The target is the UPF0435 protein GK0418 from Geobacillus: MDLSKRSAENVAYMIEQLKQKLKVLNLDAIKPSHFSEEWYDELRDIYEMVMKRETFSPSEMQAIVEELGSLRKK

The starting design is a 71-residue minibinder: HMTVPELDRELRRLREDLRSAETFLAEIAARIRAGGGTPAMHRLAKLFFYAVERLRRAIALTEQRRREAAQ

Folding the sequences together gives this model.
């Protein structure tokens, strides 16, 4: 996936991949529609860091999910 | 009450989590130094700093419980 291009499709892709990687299933608070292109670069930074790793501790998951929550639409 | 072997297993887990969180924080700091210091990266660094501090406190508490269980 070429994430250099800002798009709603790329936002949706990153959110779905993050949900699968972090094992956050079926949470309404983490849906692609809740994220806009306004914070695209920040979302991509989080995505790239998360996708480099294979596993996450509960503390790491909590921190990442909190930051994703701060990037949601108001 | 947890037994000594149970506490030793928990300490191993907590220490592994601490090393992982410290490594992740170092990676965030490296990205910030490379010019990727967005507000999100700074906020994530702060969140990981707090996670590291919580892990250190949990380890200290668990070490105390282990000393007590071994008496």
């Amino acid at each position: 996936m070429d994430l250099s291009k800002r798009s709603a499709e790329n936002v949706a892709y990153m959110i779905e991949q993050l949900k699968q990687k972090l094992k956050v299933l079926n949470l309404d608070a983490i849906k692609p529609s809740h994220f806009s292109e306004e914070w695209y670069d920040e979302l991509r930074d989080i995505y790239e860091m998360v996708m480099k790793r294979e596993t996450f501790s509960p503390s790491e998951m909590q921190a990442i999910v909190e930051e994703l929550g701060s990037l949601r639409k108001k | 009450h947890m037994t000594v072997p149970e506490l030793d297993r928990e300490l191993r887990r907590l220490r592994e989590d601490l090393r992982s969180a410290e490594t992740f924080l170092a990676e965030i700091a490296a990205r910030i130094r490379a010019g990727g210091g967005t507000p999100a990266m700074h906020r994530l660094a702060k969140l990981f700093f707090y996670a590291v501090e919580r892990l250190r406190r949990a380890i200290a508490l668990t070490e105390q419980r282990r000393r007590e269980a071994a008496q």

The site is mostly helical, with a nonpolar patch (I46, M49, F56, A63, I64) among acidic residues (E42, D45, E60, E66, E67) and the basic R53. The binder covers it with two helices and their connecting loop. Nothing was measured in a lab: all structures and outcomes are computed predictions. Replacements are always in the binder, and the starting design is the first lead.

## Mutant 1

R31N + P39L + F48N alters both helices. R31 forms salt bridges with target D45 and E48, P39 grazes E42, and F48 rests against E60, A63 and I64.

The mutant ranks worse and has no reliable predicted pose. Losing the salt bridges and the aromatic ring may both contribute.

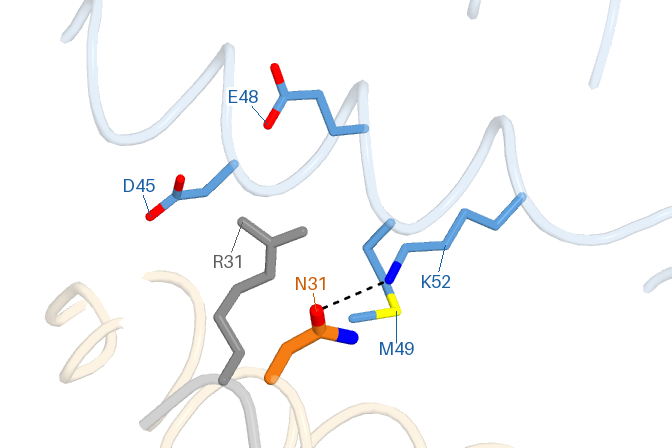
R31N, with the old side chain gray, the new one orange, and target D45, E48, M49 and K52 blue. In every panel, a dashed line is a polar contact in that particular model; only those that persist from model to model count as bonds in the text.

## Mutant 2

F24I + P39I + F48A revisits P39 and F48 and replaces helix 1's F24, which touches target M49, R53, F56, E60 and I64.

It ranks far worse, and its placement is uncertain. Removing both rings probably leaves the nonpolar patch poorly covered.

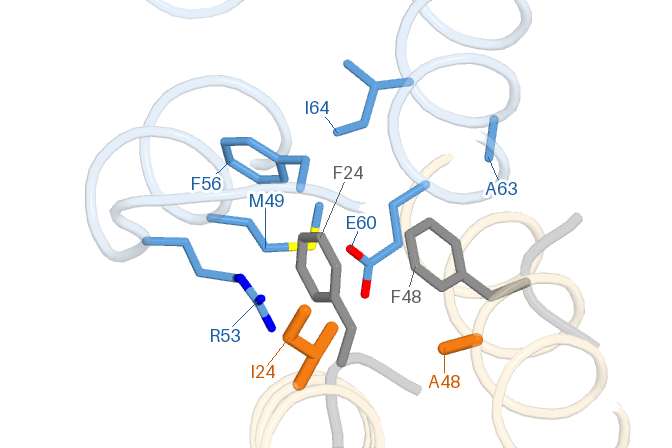
F24I and F48A beside target M49, F56, E60 and I64.

## Mutant 3

In T23E + M41I + F48Y, T23 starts without a steady partner, helix 2's M41 lies against target D45, I46 and M49, and F48 meets E60, A63 and I64.

The combination ranks far better and becomes the current lead. Y48 hydrogen-bonds to target E60 while still touching A63, I41 keeps methionine's partners, and E23 only brushes R53. A hydroxyl that suits the carboxylate and a stiffer side chain at 41 may both help, but neither is tested alone.

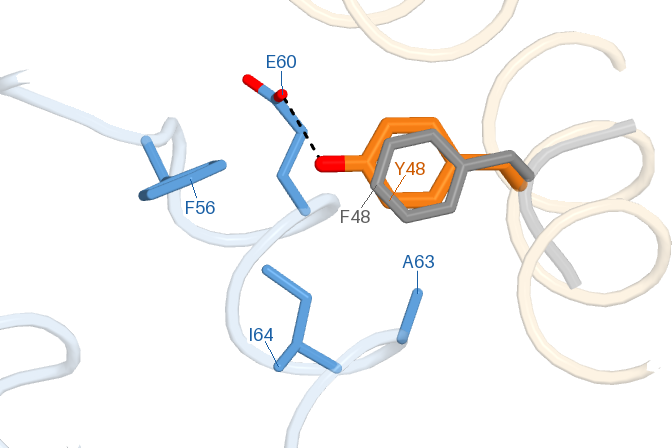
F48Y beside target F56, E60, A63 and I64.

## Mutant 4

D17E + I41M + Y48F restores the original residues at 41 and 48 and lengthens helix 1's D17, which touches target S57.

This is predicted to be very damaging. E17 hydrogen-bonds to target S59 and M41 keeps the same neighbours, but F48 cannot hydrogen-bond to E60. Since E23 remains, the earlier gain likely involves 41 or 48, although D17E clouds the comparison.

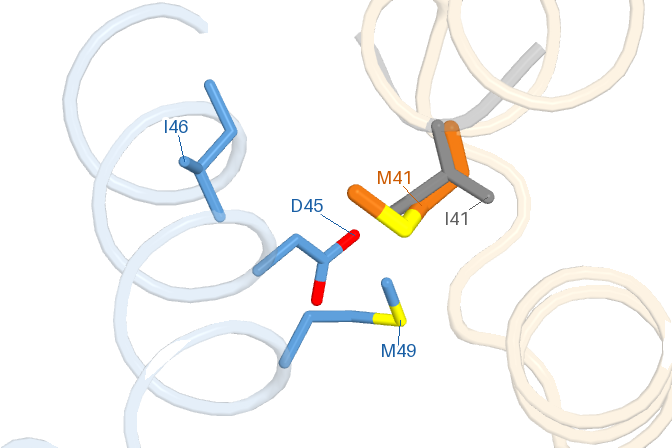
I41M with target D45, I46 and M49.

## Mutant 5

F24H + R43H + L44A replaces the ring over target M49, R53 and F56, plus two helix 2 residues: R43, salt-bridged to target E42 and E67, and L44, against I46, I64 and E67.

The result ranks far worse, with no dependable pose. Histidine is polar and mostly uncharged, and alanine is small, so packing and charge pairing plausibly both suffer.

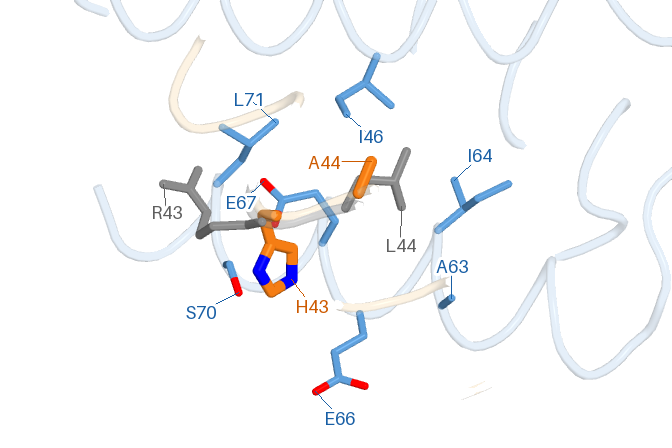
R43H and L44A, overlaid on the lead's pose, near target I46, I64 and E67.

## Mutant 6

D17S + S20F + R43Y affects D17's contact with target S57, R43's salt bridges, and the hydrogen bonds from helix 1's S20 to target R53 and E60.

Heavy damage is predicted, and the binder cannot be placed with confidence. Bulky rings may fit badly at these polar contacts.

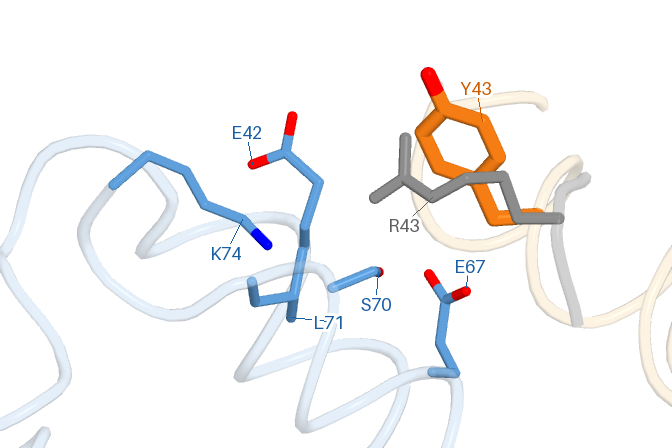
R43Y near target E42, E67 and K74.

## Mutant 7

S20H + F24I + Y48F replaces two hydrogen-bond partners of target E60, along with the ring against M49, R53 and F56.

It ranks far worse than the current lead. H20 still bonds to target E60 but no longer to R53, I24 loses M49, and F48 lacks the hydroxyl for E60. Any of these losses could matter.

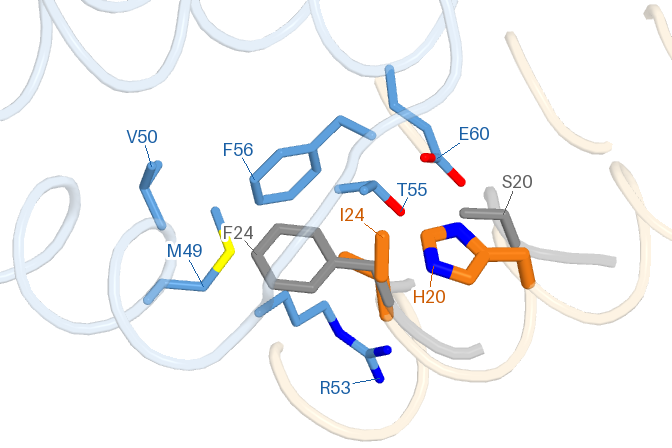
F24I and S20H with target M49, R53, F56 and E60.

## Mutant 8

S20N + I28L + L47I changes the serine bonded to target R53 and E60, helix 1's I28 on target M49, and helix 2's L47 on A63, E66 and E67.

Although chemically mild, the set ranks far worse. No trustworthy pose is available to explain why, but side-chain shape may be important.

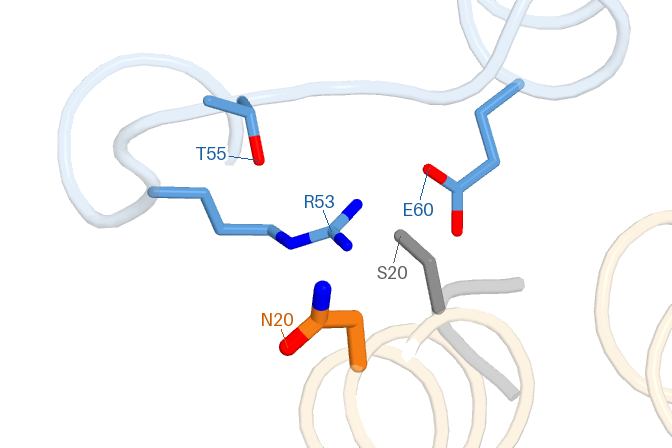
S20N beside target R53, T55 and E60.

## Mutant 9

In R31H + F49E + Y50Q, only helix 1's R31 has steady contacts, a salt bridge to target D45 and packing against M49. Binder F49 and Y50 lie in helix 2.

The set is predicted to be advantageous, and all three replacements are carried forward. H31 hydrogen-bonds to target D45 and rests against both D45 and M49, while binder E49 and Q50 make no lasting contact. The compact ring may fit better, though an indirect benefit from the two polar replacements is also possible.

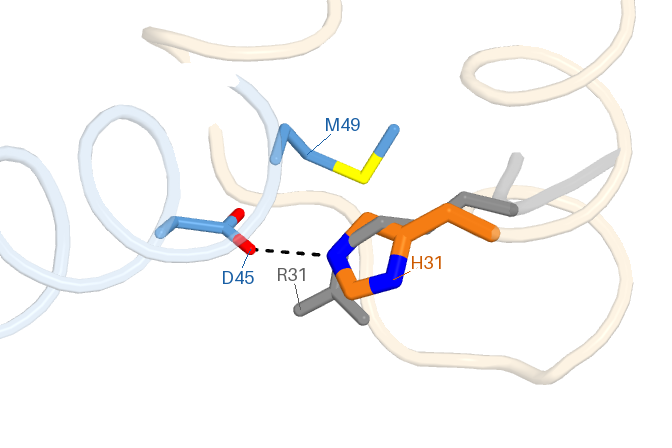
R31H with target D45 and M49.

## Mutant 10

S20A + R43E + Y48F removes two hydroxyls bonded to target E60 and reverses the charge paired with E42 and E67.

Against the new lead, it ranks far worse. A20 scarcely reaches target R53 and E60, F48 only packs, and E43 sits near the like-charged E67. Repulsion probably adds to the cost of the lost hydrogen bonds.

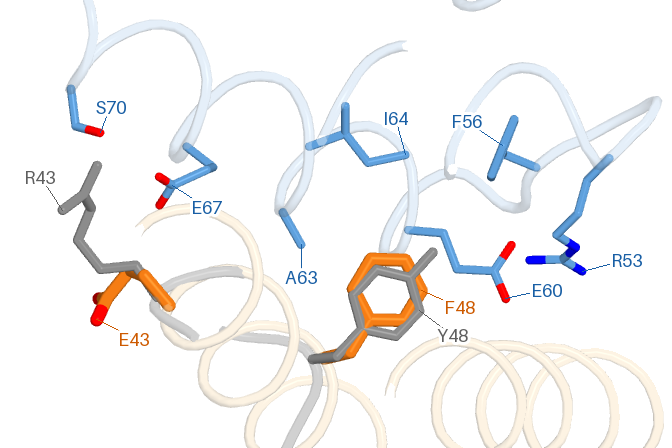
Y48F and R43E near target E60, A63 and E67.

## Mutant 11

S20L + A40T + R43Q changes the hydrogen-bonding S20, the salt-bridging R43, and helix 2's A40, which sits against target E42 and I46.

The predicted effect is strongly damaging. T40 gains hydrogen bonds to target E42, but L20 keeps only a backbone bond to R53, and Q43 touches E67 without a salt bridge. The new bonds apparently cannot offset the losses.

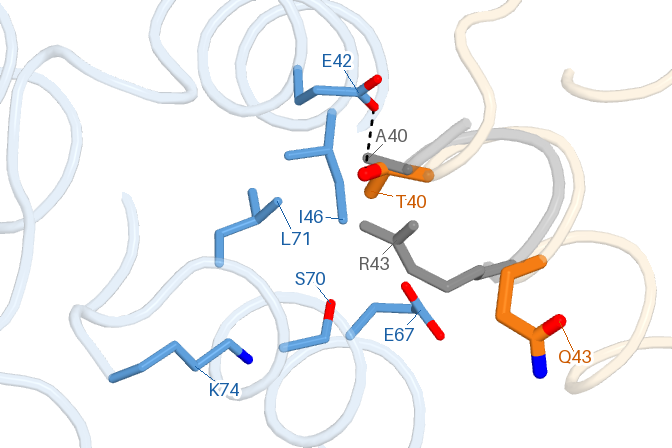
A40T and R43Q beside target E42, I46 and E67.

## Mutant 12

In E27Y + I41W + L47A, helix 1's E27 initially skims target M49, K52 and R53, I41 contacts D45, I46 and M49, and L47 covers A63, E66 and E67.

This mutant ranks far worse and yields no convincing pose. Tryptophan may crowd position 41, while alanine may leave a gap at 47.

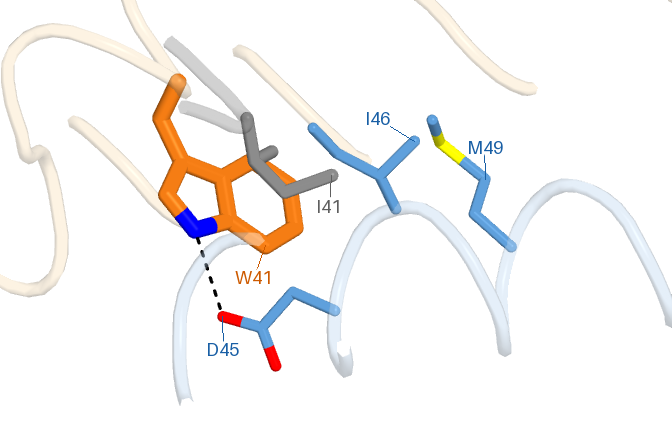
I41W with target D45, I46 and M49.

## Mutant 13

D17S + H31N + L44I replaces D17 at target S57, H31 at D45 and M49, and L44 at A63, I64 and E67.

It ranks far worse, with the pose unresolved. Asparagine at 31 again accompanies a decline, but isoleucine's different branching at 44 could equally be responsible.

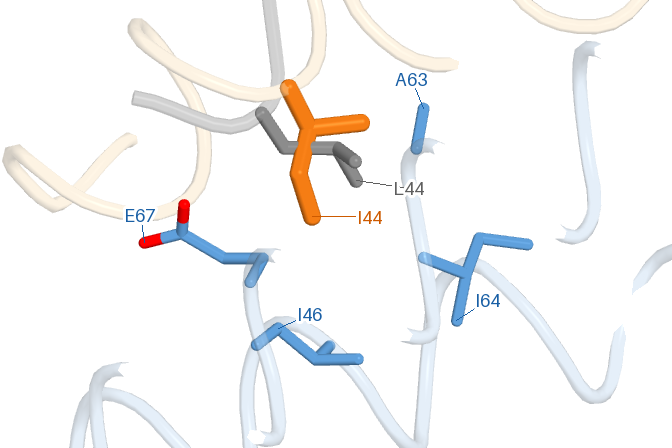
L44I among target I46, A63, I64 and E67.

## Mutant 14

F24P + I41R + Y48F alters two nonpolar residues that share target M49, plus the tyrosine bonded to E60.

Severe damage is predicted, and no reliable complex emerges. Proline may disrupt helix 1, and arginine may fit poorly beside target I46 and M49.

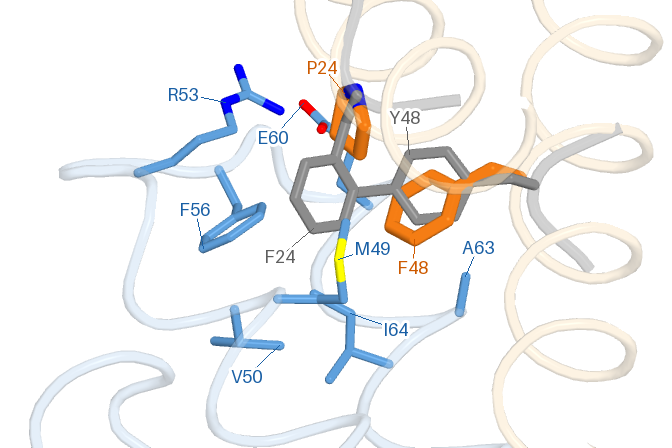
Y48F and F24P, overlaid on the lead's pose, near target M49, F56 and E60.

## Mutant 15

In D17G + A51M + R54H, D17 starts against target S57. On helix 2, A51 just reaches target S59 and R54 has no regular partner.

The replacements are predicted to be tolerated, ranking about the same, and the current lead is kept. G17 loses its contact, M51 settles against target S59 and E60, and H54 remains unengaged. Either these positions matter little or gains and losses cancel.

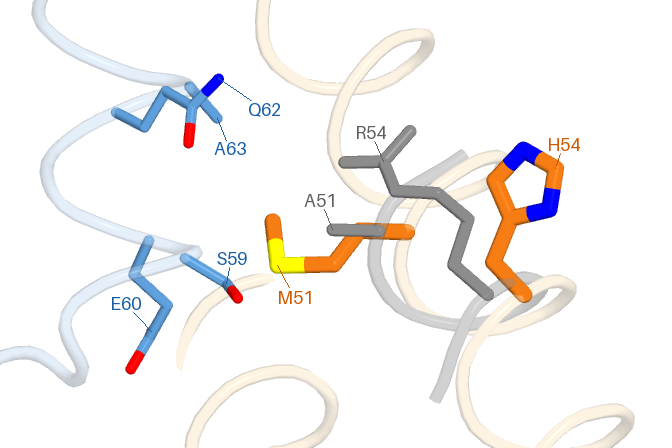
A51M and R54H with target S59, E60, Q62 and A63.

## Mutant 16

T38N + P39R + I41E spans the loop and the start of helix 2. T38 hydrogen-bonds to target D45, P39 leans on E42, and I41 meets D45, I46 and M49.

The mutant ranks far worse. N38 keeps a side-chain bond to target D45 but loses the backbone bond, and R39 has no steady contact. E41 loses target I46 and brings a like charge near D45, which also loses its bond to binder H31. Repulsion at D45 is a likely contributor.

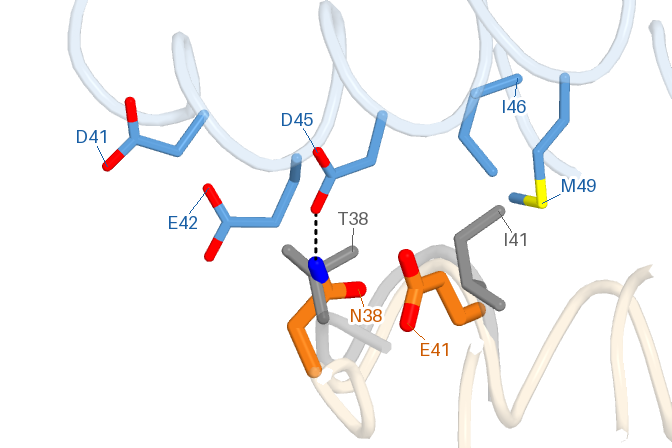
T38N and I41E near target E42, D45, I46 and M49.

## What this target favors

The best design carries T23E + R31H + M41I + F48Y + F49E + Y50Q, from mutants 3 and 9, and ranks far better than the start.

Its sequence is: HMTVPELDRELRRLREDLRSAEEFLAEIAAHIRAGGGTPAIHRLAKLYEQAVERLRRAIALTEQRRREAAQ

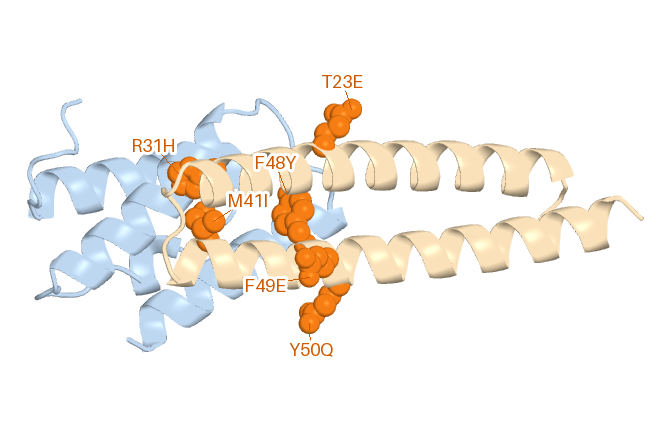
The final complex, with the target pale blue, the binder pale orange, and side chains that differ from the start as orange spheres.

Because replacements always come in groups, preferences at single positions are inferred. The predictions favor a fitted nonpolar core: binder F24, I28 and I41 around target M49, with leucines at 44 and 47 against target A63 and E67.

Around that core, they favor specific polar partners: a small S20 bonding to target R53 and E60, Y48 offering a hydroxyl to E60, H31 and T38 bonding to D45, and a positive R43 pairing with E42 and E67. Binder positions 23, 49 and 50 accept polar side chains, and 17, 51 and 54 appear to allow some variation.

The predictions argue against acids at binder 41 or 43, very large residues at 20 or 41, and losing the ring at 24 or the hydroxyls at 20 and 48. Even swaps between leucine and isoleucine in the core deserve caution.